# Reading mutations in a minibinder against NadR

The target is the transcription repressor NadR from a Clostridiaceae bacterium.

Target sequence: MDNGSRRIKIMEILRNRIEPISGSDLARELGVSRQVIVQDIAFLRASGESVLSTGKGYLPGELSQDGFSRVVFVRHRADEIRDELYTIVDFGGRIQDVFVIHPVYGKISAELSVRNRKDADCFLRDIHNKKTKPLLELTGAVHAHTITAESQESLDAIVEALKDRGYLSE

Starting binder sequence: QEEKEELLELAKKFIDLLLSGDESKFEEQYDVFQEFYRRVTGEEPDPTPYGELSDEEKEENDKRAQLYAVIALMFIFALEEELQ

The predicted pose of the binder on its target:
Amino acid sequence: MDNGSRRIKIMEILRNRIEPISGSDLARELGVSRQVIVQDIAFLRASGESVLSTGKGYLPGELSQDGFSRVVFVRHRADEIRDELYTIVDFGGRIQDVFVIHPVYGKISAELSVRNRKDADCFLRDIHNKKTKPLLELTGAVHAHTITAESQESLDAIVEALKDRGYLSE
Amino acid sequence: QEEKEELLELAKKFIDLLLSGDESKFEEQYDVFQEFYRRVTGEEPDPTPYGELSDEEKEENDKRAQLYAVIALMFIFALEEELQ
């Protein structure tokens, strides 16, 4: 089962149930690891699907029609991460994820949910490592974010701000 | 230079483990995840065996593992470029 078909099946499973289903049960039903399910859920949320996480598992949420989204590809030094995140949120954006596309390993993504500077600071604190500072300095690779905002104008302003700061990757 | 090559190999092992699609292998090789956690955060991971984590703790751990997989892949990209 390819990734697209599996993700469609996940939504079918969620929508045809009354009760939550755990990531372990989804993984077992679909023949994949829990980590694959986590990645699928992150992808579905970034694509606009409403999926709720509860202590007992996943449920479909109500569909949201009030947001606009855009994928931006960025490249910057590790010491520029805070300015990148602040720029996006200050212009009214919300950062849904981070992902990398690799020719051998494919697409790997993680959910972020950064809505404001406080969320950005929490994220930065979580990746700080005094012992592996050189590793953070090596994170100049191209990566991507799915960003949402309440208007296309806000998304355009975010892209222009990232471009002006030299963070956009072609 | 030798440290960068060791980190590259660790990052590749972590990615291979995550993409294997086999949770039993993840549990058996949890030490790889814990070592990568140490390298990324500088902190000791929760010593609780993966199979003894609550469902809530497993969900939090899975989300964190996905973030570290993205970080690992960025490191693989950066290190491959430098070592050429």

All structures and binding effects here are model predictions, and experiments might show something different.

## V70L/E81Q

In the binder's third helix, Val70 rests against target strand residues Val98, Ile108 and Ser109, while Glu81 has no steady partner. What happens with a longer side chain at 70 and a neutral one at 81?

The mutant ranks lower and cannot be placed reliably on the target. Leucine may fit the strands badly, though the two mutations cannot be separated. The starting design remains the template, the best design so far.

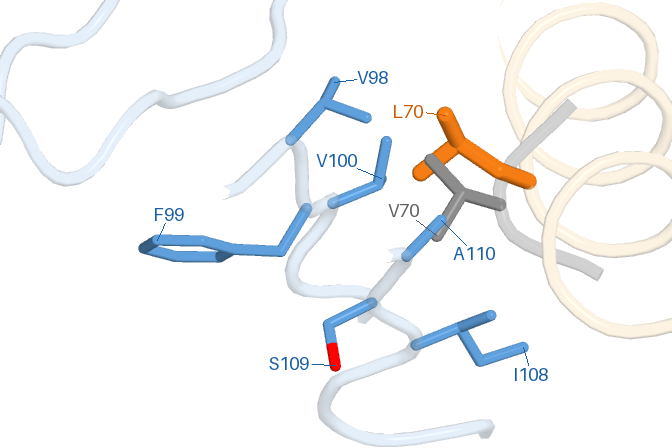
V70L near target Val98, Ile108 and Ser109, with the old side chain gray, the new one orange and target residues blue. Throughout, dashed lines are the polar contacts of just the one model drawn; the text counts only contacts that most of the models share.

## I15F

Binder Ile15, in the first helix, lies against the target's Tyr105 and Ile108. Would an aromatic ring suit these neighbors?

This mutant is a poorer predicted binder, with no dependable bound position. A rigid ring may need more room than isoleucine does, so Ile15 stays.

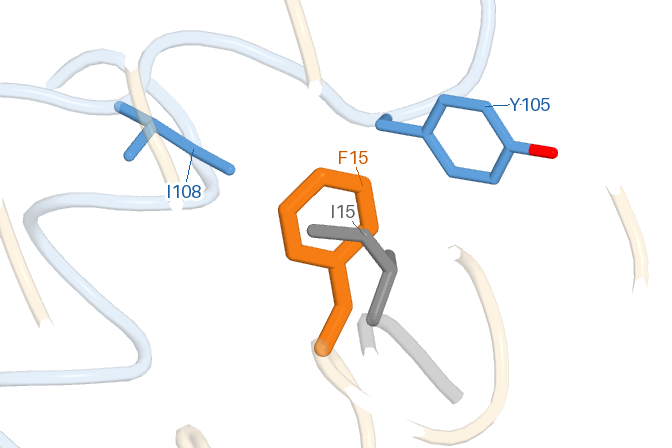
I15F beside target Tyr105 and Ile108.

## N61Y/Q66A

Both positions are in the binder's third helix. Asn61 has no lasting contact, whereas Gln66 touches target Val38, Gln39 and Ala110 and hydrogen-bonds to the Ser109 backbone. How does enlarging one and shrinking the other turn out?

The pair is favored by the calculation and becomes the template. Tyr61 only grazes target Gln35, while Ala66 keeps the Ala110 contact, which binder Val70 now shares. A small residue may let the helix settle against the strand, but neither mutation can be credited alone.

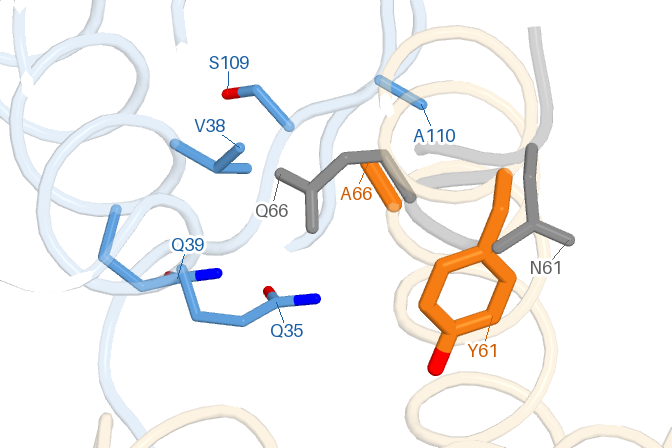
Q66A and N61Y with target Gln35, Val38, Gln39, Ser109 and Ala110.

## E23D/L73Q

The binder's loop residue Glu23 brushes target Val32 and Ser33. Leu73, in the third helix, nestles among target Val100, His102, Tyr105 and Ile108. What comes of a shorter acid at 23 and an amide at 73?

The mutant is expected to be a weaker binder and is dropped. Asp23 has no steady contact, and Gln73 hydrogen-bonds to His102 but leaves Tyr105. One plausible reading is that the bond does not repay putting a polar group in a largely nonpolar patch.

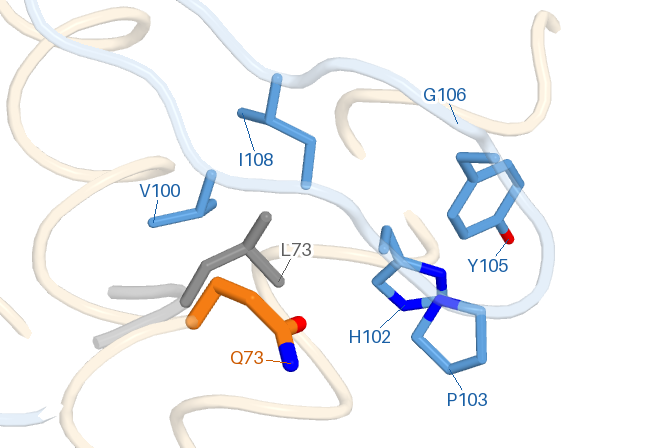
L73Q among target Val100, His102, Tyr105 and Ile108.

## G42A/K63R

Gly42, in a binder loop, just reaches target Lys131, and Lys63 in the third helix has no regular partner. Does an added methyl group or a different positive side chain matter?

The ranking hardly moves, and the template is kept. Ala42 skims target Lys131 and Lys133, while Arg63 finds no partner either. Both probably lie too far toward the edge to contribute much.

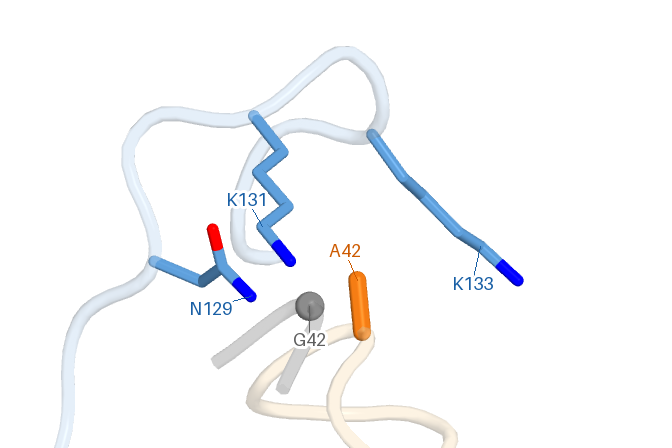
G42A near target Asn129, Lys131 and Lys133.

## K63T/V70W

Binder Lys63 is still unpartnered, while Val70 meets target Val98, Ile108, Ser109 and Ala110. What do threonine and tryptophan do in their places?

The mutant ranks far lower, has no reliable bound arrangement and is discarded. Tryptophan is the likelier cause, since its double ring must fit where a small valine meets the strands, although Thr63 is not tested alone.

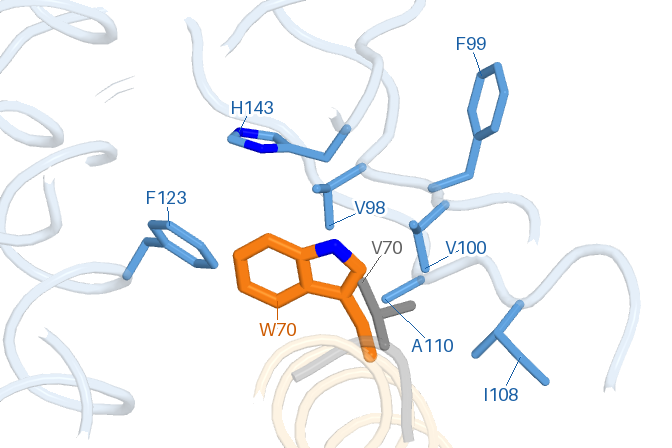
V70W with target Val98, Val100, Ile108, Ala110 and Phe123.

## F77M

Late in the binder's third helix, Phe77 covers the target stretch from Val100 through Ile101 and His102 to Pro103. How does a flexible chain compare with the ring?

Methionine gives a better predicted binder, which becomes the template. Of that stretch it retains only Val100 and His102, so the extent of contact does not explain the gain. Perhaps it adapts to the surface with less strain.

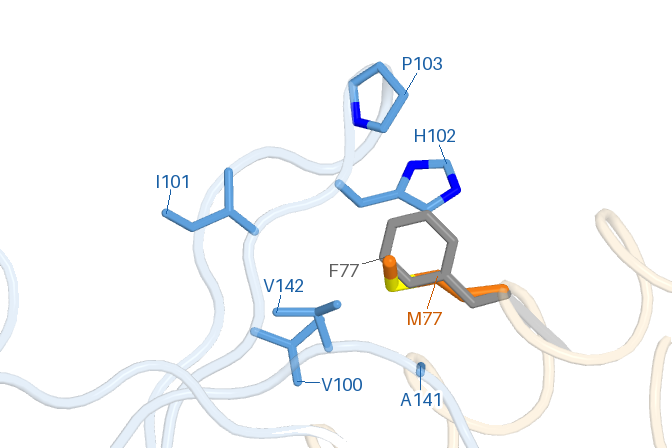
F77M beside target Val100, Ile101, His102 and Pro103.

## D62E/A69Y

In the binder's third helix, Asp62 touches and hydrogen-bonds to target Gln35, and Ala69 lightly meets target Ile108. What follows when both grow?

The calculation disfavors the pair, so neither is kept. Glu62 moves to target Val38 and Ala42 and bonds to Gln39, while Tyr69 still only brushes Ile108. The whole binder shifts, its Val40 and Ile71 losing target Leu135, which suggests that the larger residues disturb its seating.

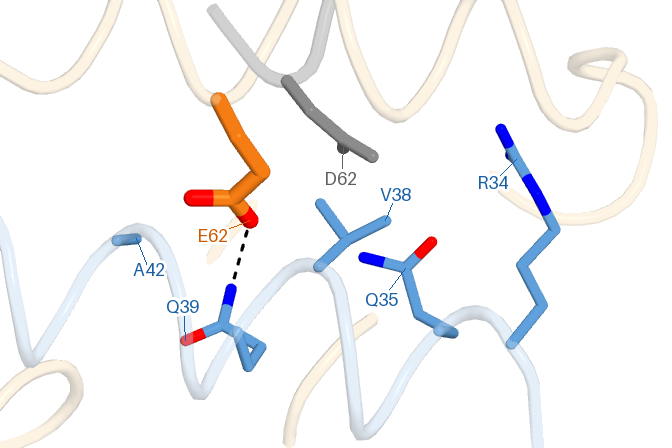
D62E with target Gln35, Val38, Gln39 and Ala42.

## M74E

Binder Met74, in the third helix, contacts target Val100, Thr139, Ala141 and His143. How does an acid fare here?

It is predicted to be tolerated, with no clear gain, so Met74 stays. Glu74 keeps Val100 and His143 and hydrogen-bonds to the histidine. That bond may offset the lost contacts and the cost of taking a charge out of water.

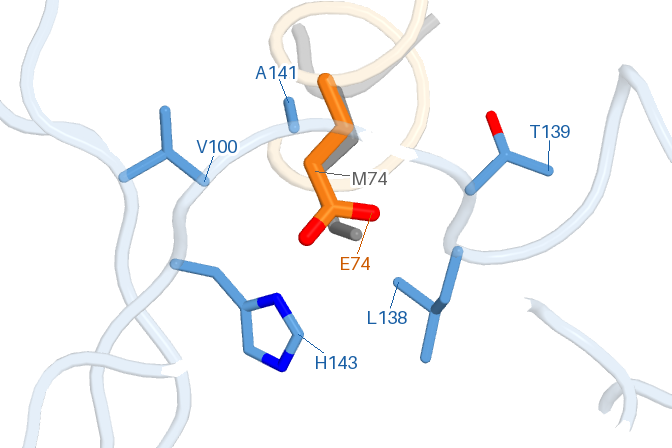
M74E among target Val100, Thr139, Ala141 and His143.

## V70I

Binder Val70 sits on target Val98, Ile108 and Ser109. Isoleucine preserves its branching and adds a single carbon. What does so small a step do?

The mutant ranks lower, and valine is retained. Ile70 additionally reaches target Phe99 and Val100, but neighboring binder Ile71 loses target Leu135. Together with the leucine and tryptophan mutants, this suggests that extra bulk at 70 props the helix out of its preferred position.

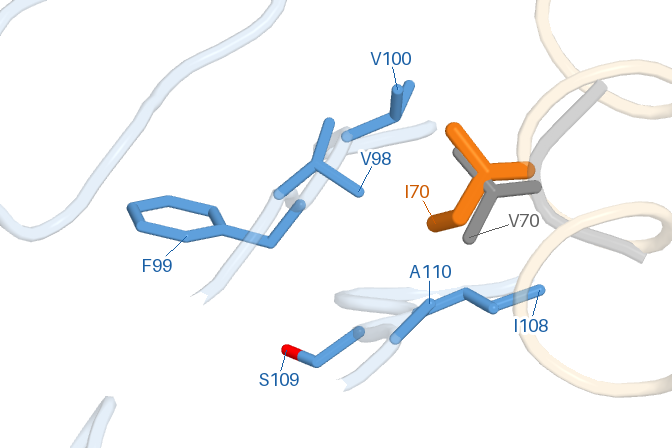
V70I against target Val98, Phe99, Val100, Ile108 and Ser109.

## L18F/V40W

Leu18 in the binder's first helix touches target Gln35, and Val40 in the second touches target Leu135. What happens when both become aromatic?

The mutant is expected to be a stronger binder and takes over as the template. Phe18 spans Gln35 and Gln39, while Trp40 lies against target Asn129 and hydrogen-bonds to the Ile127 backbone. Binder Asp62 also gains a salt bridge to target Arg34. These flanking sites seem to have room for rings, though each mutation's share is unknown.

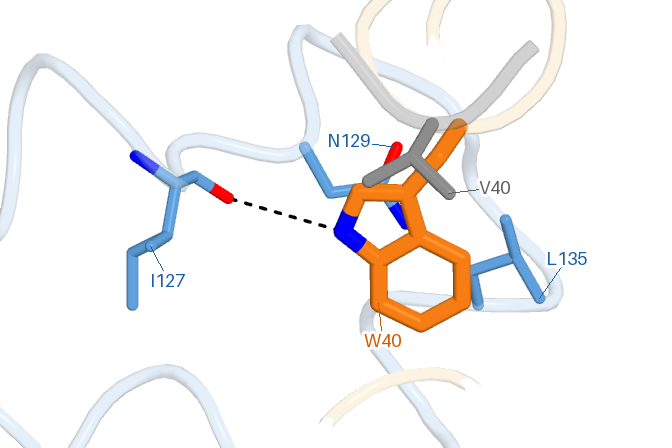
V40W near target Ile127, Asn129 and Leu135.

## G21Y

Gly21, in the loop after the binder's first helix, makes only glancing contact with target Ser33. What does a large side chain change?

The mutant ranks about level with the template, which stays. Tyr21 lies along target Gln35, Val36 and Gln39, while binder Glu59 loses target Arg34. That loss, or the loss of glycine's backbone freedom, may cancel the added contact.

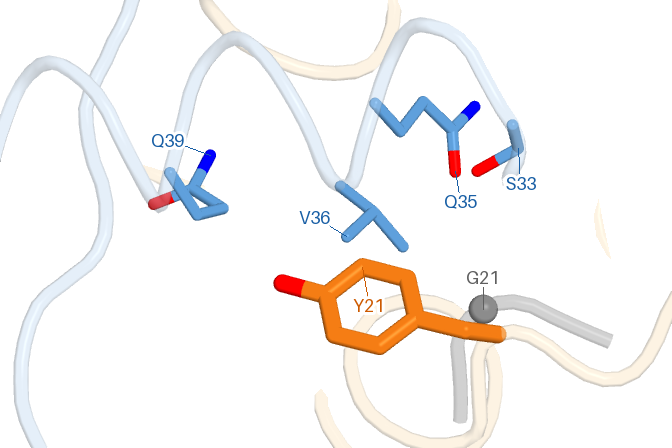
G21Y beside target Ser33, Gln35, Val36 and Gln39.

## E81R

Near the end of the binder's third helix, Glu81 now forms a salt bridge with target Arg75. What if its charge is reversed?

The change is predicted to be neutral and is not adopted. Arg81 sits near the like charge of Arg75, but touches target Gly140 and hydrogen-bonds to the Thr139 backbone. Either these compensate, or the salt bridge is worth little.

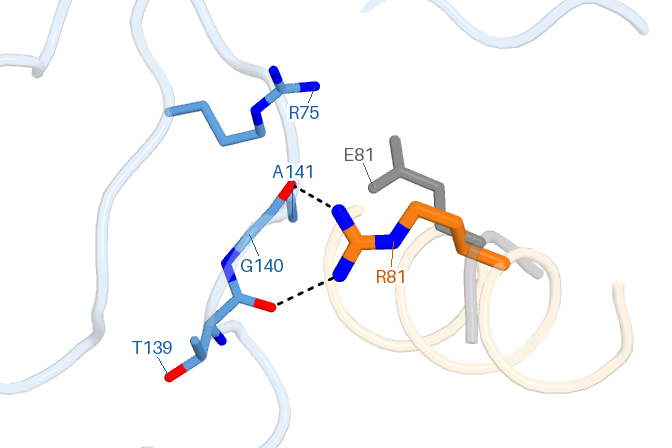
E81R with target Arg75, Thr139 and Gly140.

## L67W/M77Y

Along the binder's third helix, Leu67 meets target Ala110, Phe123 and Ile127, and Met77 now meets target His102 and Ala141. How do rings fare at these sites?

The result is a poorer predicted binder, leaving the template unchanged. Trp67 trades Phe123 and Ile127 for target Leu112, and Tyr77 keeps only His102. Either ring could be a poor fit, and the cost at 77 would agree with methionine outranking phenylalanine there.

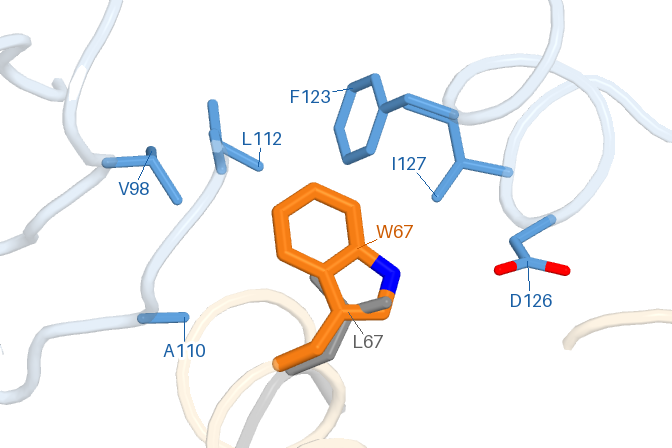
L67W among target Ala110, Leu112, Phe123 and Ile127.

## F26Y/K63R

Phe26 in the binder's second helix leans on target Ser33, while binder Lys63 has no steady contact. What do a hydroxyl at 26 and arginine at 63 bring?

The calculation shows no real preference, so the template stands. Tyr26 hydrogen-bonds to Ser33 and reaches target Gln35, and Arg63 again goes unpartnered. The new bond may simply replace one to water.

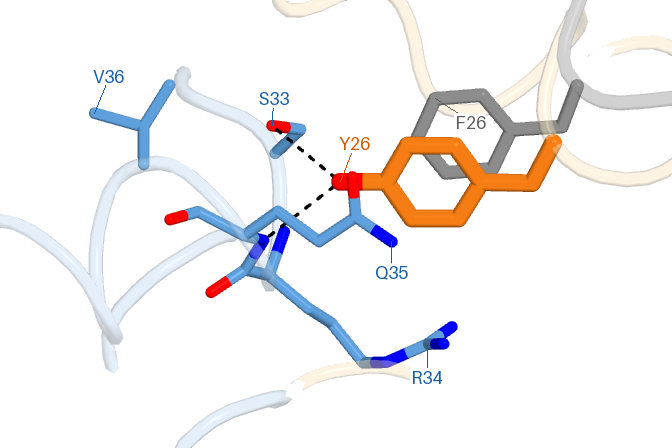
F26Y near target Ser33 and Gln35.

## F26Y/L79M

Binder Phe26, on target Ser33, again becomes tyrosine, now alongside a mutation of third-helix Leu79, which touches target Leu138. How does this pairing compare?

It ranks about the same and is not carried forward. Tyr26 bonds to Ser33 and the target backbone at Arg34 and Gln35, while Met79 moves to target Glu137. Binder Asp62 loses its bond to Gln35, so the polar contacts may be rearranged without being strengthened.

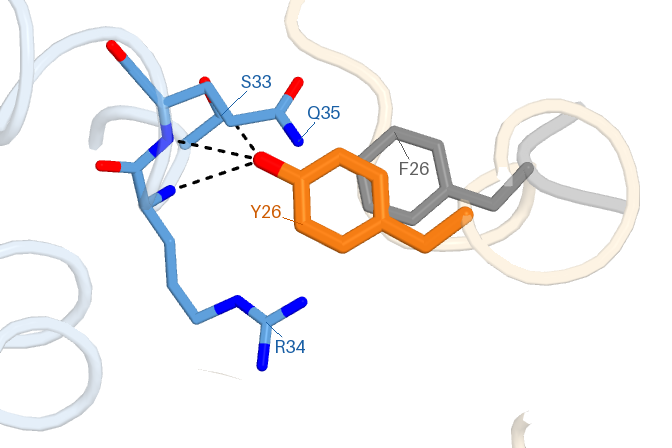
F26Y with target Ser33, Arg34 and Gln35.

## G21N/Q29T

The binder's loop residue Gly21 skims target Ser33, and Gln29 in its second helix hydrogen-bonds to target Gln35. What is the effect of small polar residues at both?

Predicted binding is essentially unchanged, as is the template. Asn21 touches target Val36, while Thr29 has no steady contact. The Gln29 bond appears dispensable, unless the new contact masks its loss.

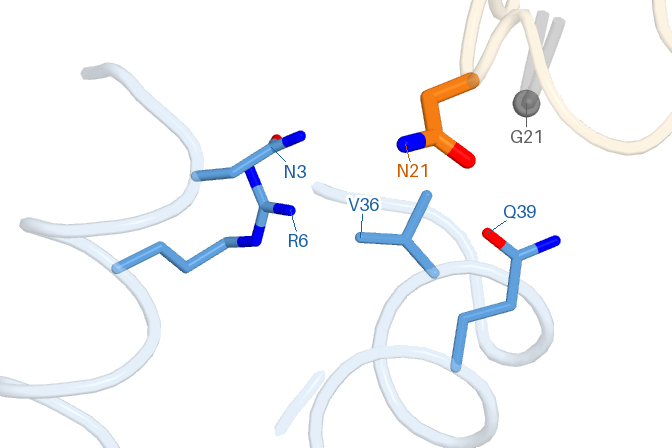
G21N near target Val36 and Gln39.

## Q29L/E43Q

Binder Gln29 bonds to target Gln35, and Glu43, in a binder loop, lies against target Lys130. What happens when one turns nonpolar and the other loses its charge?

Both are predicted to be tolerated together, without a gain that would displace the template. Leu29 only brushes Gln35, and Gln43 grazes target His128. The original contacts probably add little, perhaps because water competes for them.

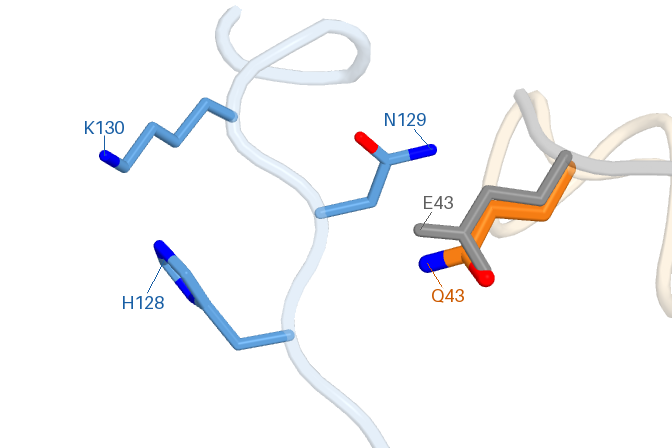
E43Q beside target His128, Asn129 and Lys130.

## What NadR wants from a binder

The best design carries L18F/V40W/N61Y/Q66A/F77M. It ranks far higher than the start, and its interface is predicted with confidence.

Final binder sequence: QEEKEELLELAKKFIDLFLSGDESKFEEQYDVFQEFYRRWTGEEPDPTPYGELSDEEKEEYDKRAALYAVIALMFIMALEEELQ

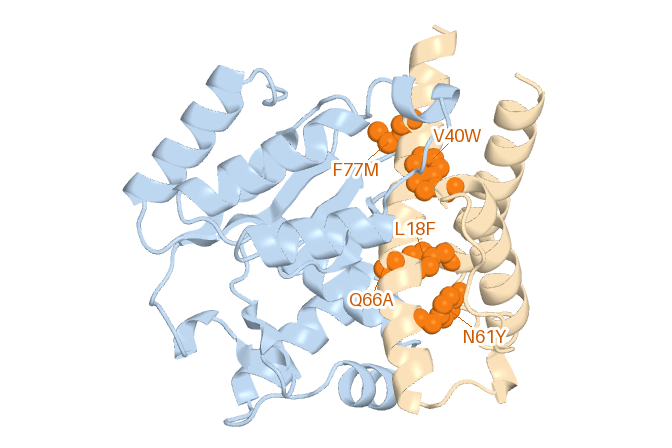
The final complex, with the target pale blue, the binder pale orange and side chains that differ from the start as orange spheres.

The predictions favor a closely fitted, mostly nonpolar third helix laid across target Val98, Val100, Ile108 and Ala110. Binder position 70 prefers valine to every larger residue tried, and 77, by target His102, prefers flexible methionine to a ring. Evidence from paired mutations also supports alanine at 66 and 69, leucine at 67 and 73, and a short aspartate at 62 facing target Arg34 and Gln35. Position 74 accepts methionine or a glutamate that bonds to target His143.

On the flanks, the calculation favors isoleucine at binder position 15, against target Tyr105 and Ile108. It also favors Phe18 and Trp40 together, the first on target Gln35 and Gln39 and the second at the target's Ile127 backbone.

The main things to avoid, by these predictions, are added bulk where the binder meets the target's strands and a polar residue at 73. Changes at binder positions 21, 26, 29, 42, 43, 79 and 81 make little predicted difference, even when they add contacts or hydrogen bonds.